A nanobody against a BACON domain-containing protein

The starting design was a nanobody modelled against a BACON domain-containing protein from Bacteroidota. It sat with CDR2 across a patch of aromatic target loops, and CDR3 and part of the framework alongside. Every structure and outcome here was computed rather than measured.

The target sequence: MWKYFMIILTAMCCVCCKEKNTLPLKISTRQIEVAKAGGEYNVTITGDKWWLLPYVMIDRKYIDEVKVSYEGEGNKKLPVKIEGEWFTLLQKDNETLYIKIAGNDTGKDRTLLILLQSYNYFPDVLVIQKGK

The starting nanobody, numbered straight along its chain: QVQLVESGGGLVQAGGSLRLSCAASGSTDILRPMGWYRQAPGKQRELVAVIFPRGYTYYADSVEGRSTISSDNAKNTVYLQLSSLKPEDTAVYYCNALYFSVSEIGEQQDYWGQGTQVTVSS

Predicted structure:
């Protein structure tokens, strides 16, 4: 009888040992579904300063064969544009992430995970593109 | 699952140095970004440094110029070298494996170690 309750309590205890980070940012969407033909998208990000990380994940693998353009004043430069084989990411302004996705001729669905940072927070935006 | 074990903390005089280690276990193929956080008594946990695959690093302003984060992927270990230590660096230092969500599988949370105490005396 209480074995079911003890299993639930054990799972809740394990969840209590794991912390969920509450983002200080508002992100208009965390997931974008893209047709085979591709497209262009804007994601609105407000609430605090944010920037691109100079890496992406494609199909759950880190990819660093990308072109990264940097901007900044003073002693610190931050990534503002990332160009890959089939995508372009651009921080158009302080509140807008622009995403351009080329057509998908591979015949398979593919994913792009866009990695962001706002100080000690590391949100992401997932792009899922159909292959058919 | 990933388990993180910190070591290398201790008591050190101001101006001294320590190297903290974080060994990850439960996977031989860890691709996650790893970081160090710290929490002083009565304060919120704050980022110290993070390292990503291929060497991207970010440092909090409070430790910039006095810390170096590095990794040894063969040992699944991340290091934080602290130098020119000050009494205000006194805290419990936590290792973290940063989790990036992926919508179909992205329900995993950040993984944390139990912490290692660093105490800097004047």

In CDR2, binder F52 lay against target L53, Y55 and F122, Y56 against L53, P54 and Y55, and R54 formed a salt bridge with D64. In CDR3, binder F100 met target L115 and F122, while S101 hydrogen-bonded to D124. Framework residues Y37 and L47 held target N120.

With R32Y introduced into the binder's CDR1, binding was predicted to weaken. The arginine had only grazed target Y62, yet with tyrosine the nanobody could not be placed reliably. So faint a contact does not explain the loss.

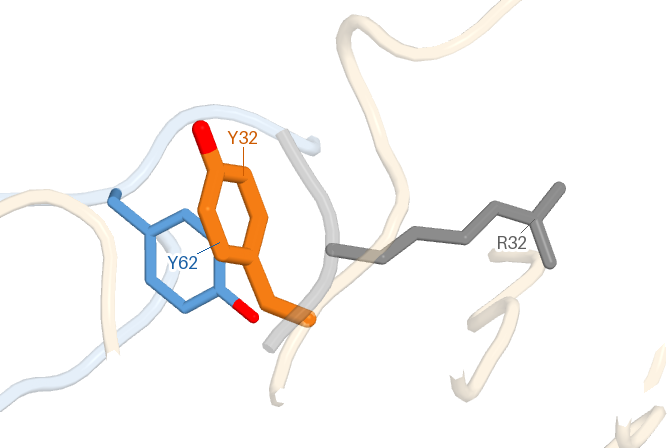
R32Y laid onto the earlier pose near target Y62, with the old side chain gray, the new one orange and the target blue. These views use one predicted model apiece and draw its polar contacts as dashes; a bond that most other predictions lack is treated as absent in the text.

Variant Q109D, set against the starting design, showed essentially no change in predicted affinity. This CDR3 glutamine had no steady partner, whereas the aspartate touched target C14 in a shifted pose. Target Y62 traded binder P53 for F100, and binder Y56 let go of Y55. Gains and losses may have cancelled, and the replacement was not kept.

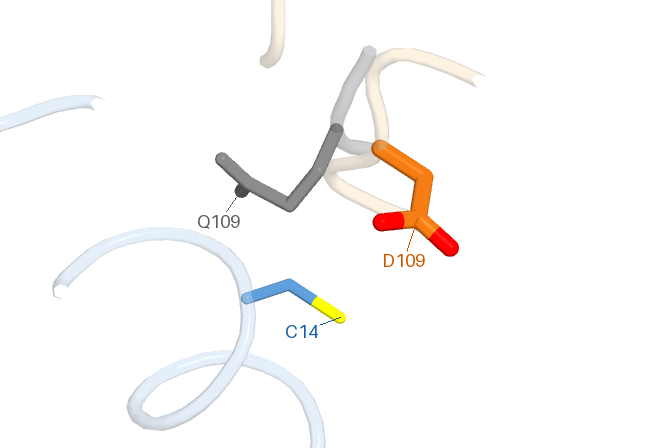
Q109D and target C14, with the old binder laid onto the new pose.

Y58M, in CDR2, was flagged for a predicted loss of affinity. The tyrosine had rested against target W51 and Q117, and methionine left the pose uncertain. A flexible chain is probably a poor substitute for a flat ring beside that tryptophan.

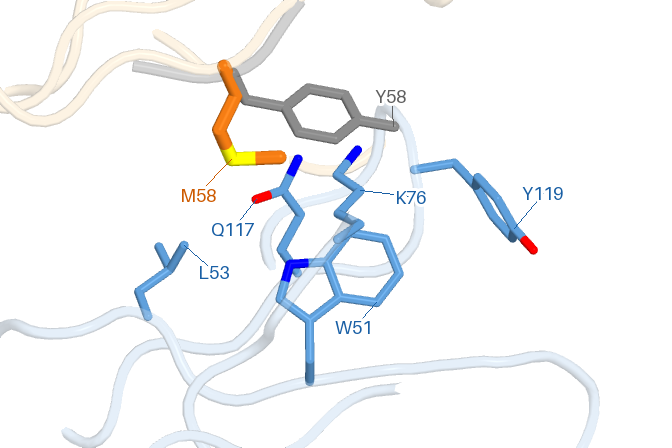
Y58M laid onto the earlier pose, with target W51, L53, K76, Q117 and Y119.

In the calculations, S101P was predicted to weaken binding. The serine had hydrogen-bonded to target D124 through both backbone and side chain, and with proline no dependable pose emerged. Proline has no backbone NH to donate and restricts how a loop bends, either of which could have disturbed CDR3.

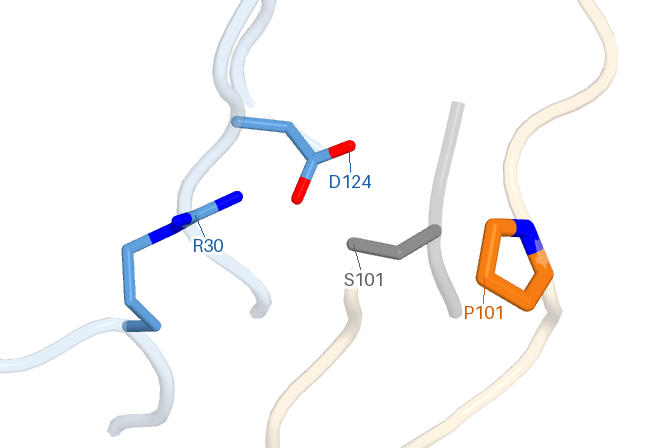
S101P laid onto the earlier pose, with target R30 and D124.

When S103D went into CDR3, predicted binding improved. The serine had brushed target L126; after a shift in pose the aspartate brushed R60, and binder I105 lost its contact with that arginine. A negative charge near R60 may have helped, though no salt bridge appeared. This became the best design so far.

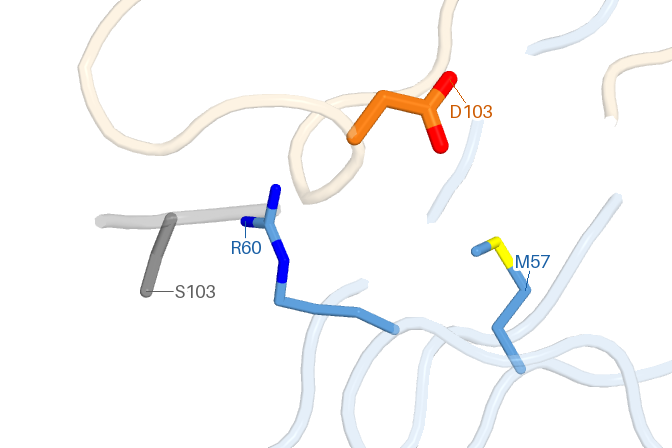
S103D with target M57 and R60, the old binder laid onto the new pose.

Variant R32F, compared with that design, gave a large loss in predicted affinity. The arginine still made only a glancing contact with target Y62, and phenylalanine, like tyrosine, left no trustworthy pose. Perhaps the arginine's charge or flexibility mattered in a way the contacts did not show.

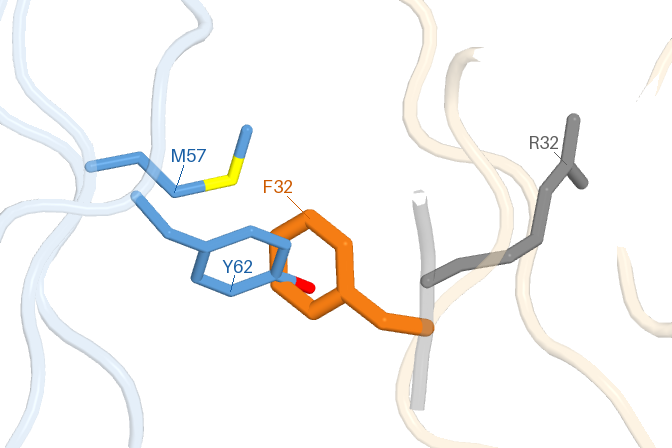
R32F laid onto the earlier pose, with target M57 and Y62.

Y58F came up as probably neutral for predicted affinity. The ring stayed on target Q117 but left W51, and as the pose shifted, binder Y37 lost its hydrogen bond to the backbone of N120. Taken with the methionine result, this suggested that the ring mattered more than its hydroxyl. The tyrosine was retained.

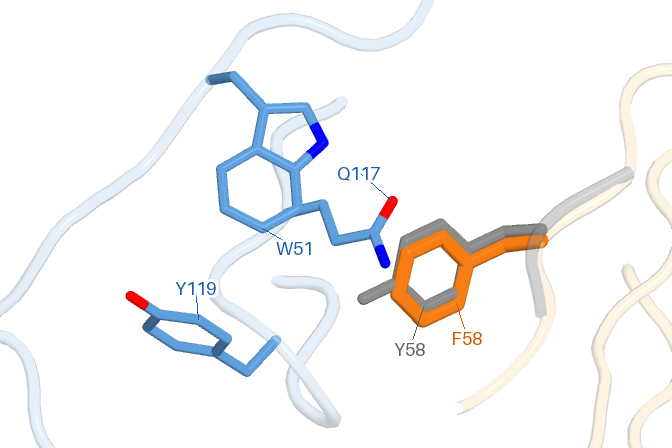
Y58F with target W51, Q117 and Y119.

R32T and P53E together were predicted to weaken binding greatly. Binder P53 had leaned on target Y62, which R32 just reached, and the double variant had no settled placement. Putting a charge in place of a nonpolar ring could be costly there, but the two replacements could not be separated.

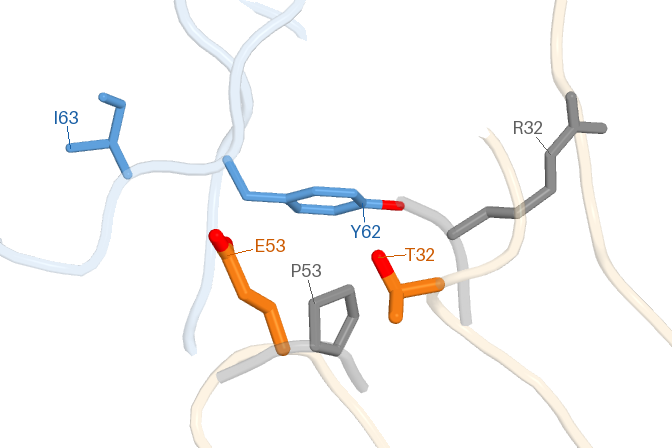
P53E and R32T laid onto the earlier pose, with target Y62 and I63.

With V50P and G55H introduced into CDR2, expected binding fell sharply. The valine had touched target F122, the glycine had no steady contact, and the new complex could not be modelled with confidence. Proline can disrupt a strand, and glycine often permits a tight turn, so either replacement might have distorted CDR2.

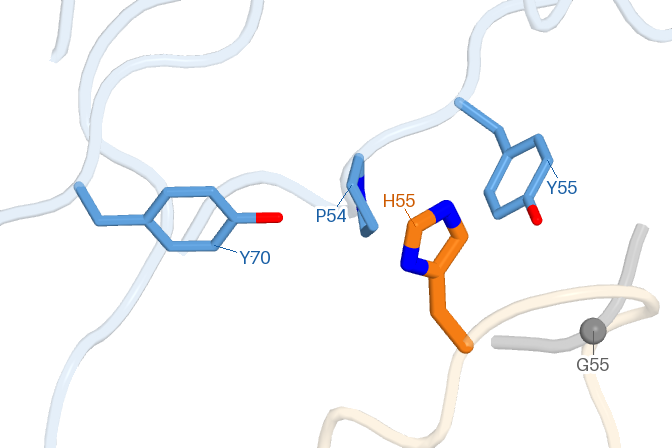
G55H laid onto the earlier pose, with target P54, Y55 and Y70.

Variant P53V showed a large drop in predicted affinity. Where proline had lain against target Y62, valine gave no reliable arrangement. Valine is also small and nonpolar, so proline's contribution was probably its ring shape or its hold on the CDR2 backbone.

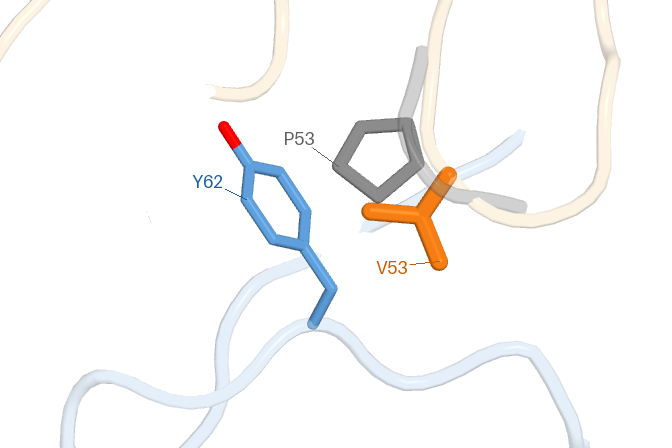
P53V laid onto the earlier pose, with target Y62.

The pair P33F and S101G was flagged for a predicted gain in affinity. In CDR1, a proline that scarcely reached target Y62 became a phenylalanine lying against F122. At binder position 101, the serine's hydrogen bonds to target D124 gave way to a backbone hydrogen bond from glycine to R60.

The pose shifted too. Binder R32 now formed a salt bridge with target D124 and a hydrogen bond to the backbone of F122, and framework E64 paired with target K76. Binder Y37 lost its hydrogen bond to N120, L98 left F122, and V102 left L113. The new aromatic contact and the engaged arginine plausibly outweighed those losses, although neither replacement could be credited alone. Both were carried into the best design so far.

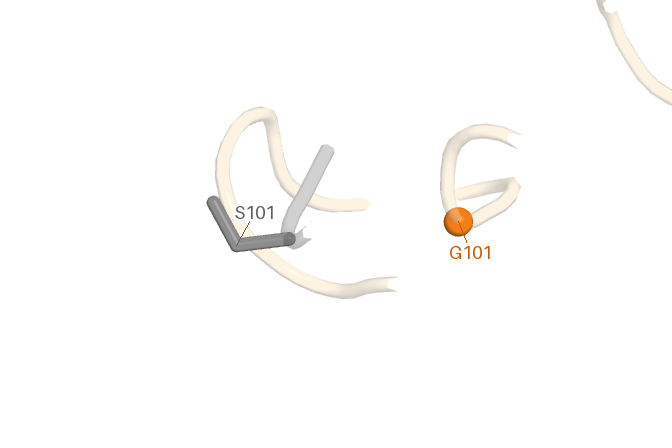
S101G, with the old binder laid onto the new pose and no target residue close enough to draw.

In the modelling, R54F was predicted to strengthen binding by a large margin. This CDR2 arginine had lain against target Y55 and Y62 while forming its salt bridge with D64. Phenylalanine gave up the bridge but touched all three residues and I63 as well, and binder P53 gained contact with Y55. A ring apparently suited this largely aromatic and nonpolar patch better than a charge did; exposed salt bridges often contribute little because water competes for them. The replacement joined the best design so far.

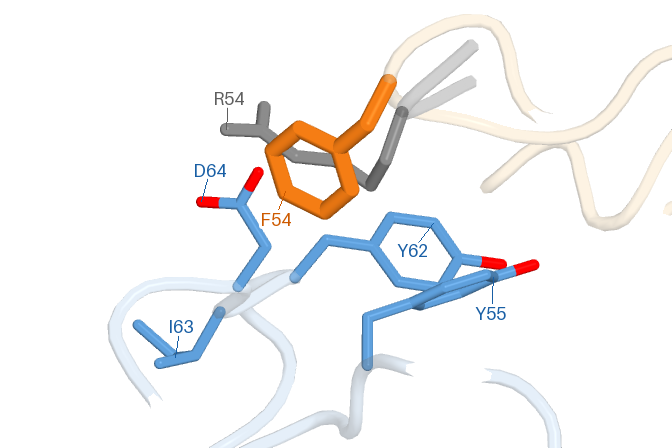
R54F with target Y55, Y62, I63 and D64.

When R32F and D110E were introduced into that design, predicted binding weakened. The phenylalanine nestled against target L53, L115 and F122, but the arginine's bonds to D124 and the F122 backbone were gone. Neither acid at binder position 110 had a steady partner. Binder F100 gained target L115, and G101 and V102 made backbone hydrogen bonds to R60, evidently without making up the difference.

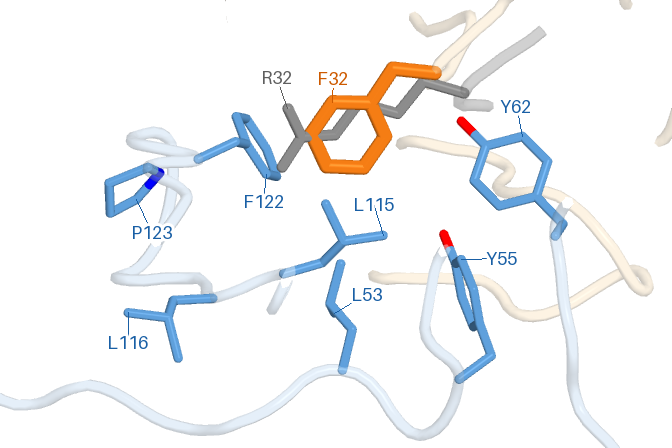
R32F with target L53, Y55, Y62, L115, L116, F122 and P123.

Variant R32F with E107R showed a large loss in predicted affinity. Binder position 32 made the same trade of polar bonds for nonpolar contact, and position 107 in CDR3 had no steady contact with either charge. New links from binder F100 to target L115, V102 to R60 and Q108 to D124 did not rescue it.

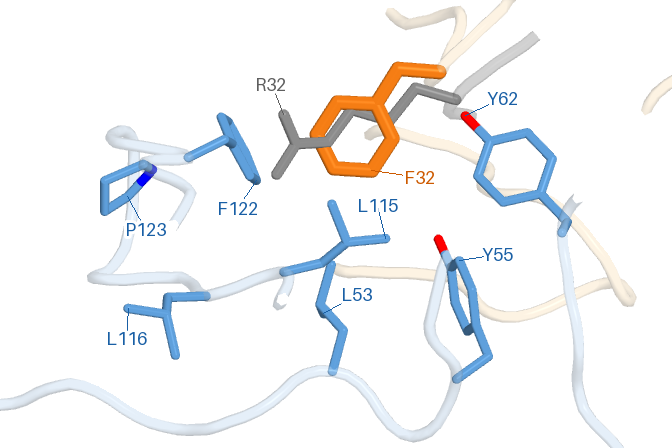
R32F in the variant carrying E107R, with target residues including L53, L115 and F122.

R32F alone, in the best design so far, was flagged for a predicted affinity loss. The ring again met target L53, L115 and F122, while binder F100 gained L115 and Q108 hydrogen-bonded to D124. In this pose, the arginine's salt bridge and hydrogen bond seemed worth more than the added nonpolar contact. The comparison also suggested that D110E had mattered little and that E107R had deepened the loss, for reasons the contacts did not reveal.

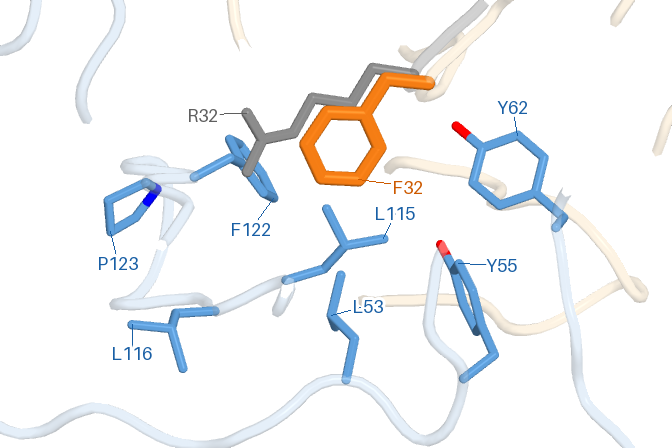
R32F on its own, with target residues including L53, L115 and F122.

F54Y together with Y58R was computed to weaken binding severely. Binder F54 had covered target Y55, Y62, I63 and D64, and Y58 had covered W51, Q117 and Y119; the variant found no convincing pose. Losing the ring at 58 would fit the methionine result, but the added hydroxyl at 54 could also have been responsible.

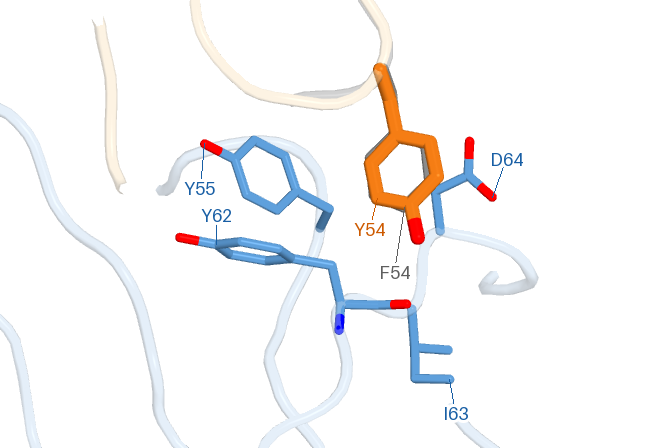
F54Y laid onto the earlier pose, with target Y55, Y62, I63 and D64.

With G101N introduced, predicted binding stayed about the same. The glycine by now only skimmed target R60, and asparagine had no steady contact. This position seemed to contribute little directly in the current pose, and the glycine stayed.

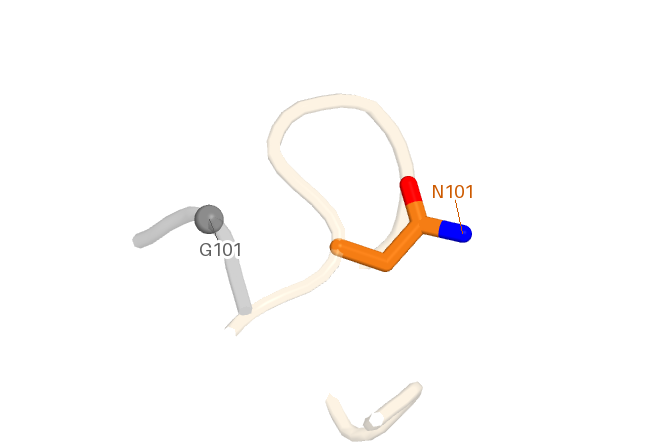
G101N, with the old binder laid onto the new pose and no target residue close enough to draw.

The best design overall carried P33F, R54F, S101G and S103D. It had a confidently modelled interface and was predicted to bind far better than the start.

Its sequence: QVQLVESGGGLVQAGGSLRLSCAASGSTDILRFMGWYRQAPGKQRELVAVIFPFGYTYYADSVEGRSTISSDNAKNTVYLQLSSLKPEDTAVYYCNALYFGVDEIGEQQDYWGQGTQVTVSS

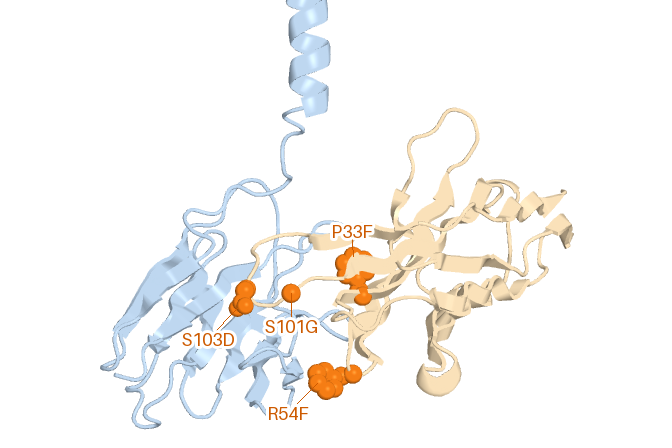
The whole final complex, target pale blue and binder pale orange, with side chains that differ from the start as orange spheres.

So what did this target want? Above all, the predictions favored rings against its aromatic loops: binder F54 on target Y55, Y62, I63 and D64, a rigid P53 beside it, and tyrosine or phenylalanine at 58 near Q117. Binder F33 and F52 shared target F122, Y56 lay on P54 and Y55, and I30 and F100 met M57, although none of these was tested alone. Among polar residues, the predictions favored arginine at binder position 32, paired with target D124, and aspartate at 103 near R60, while 101 accepted glycine or asparagine.

They disfavored an aromatic residue at 32, methionine at 58, valine at 53 and proline at 101, and cast doubt on arginine at 107 and on changing V50 and G55 together. Trading an arginine for a ring was favored at 54 and disfavored at 32, so each salt bridge had to be judged in its own surroundings.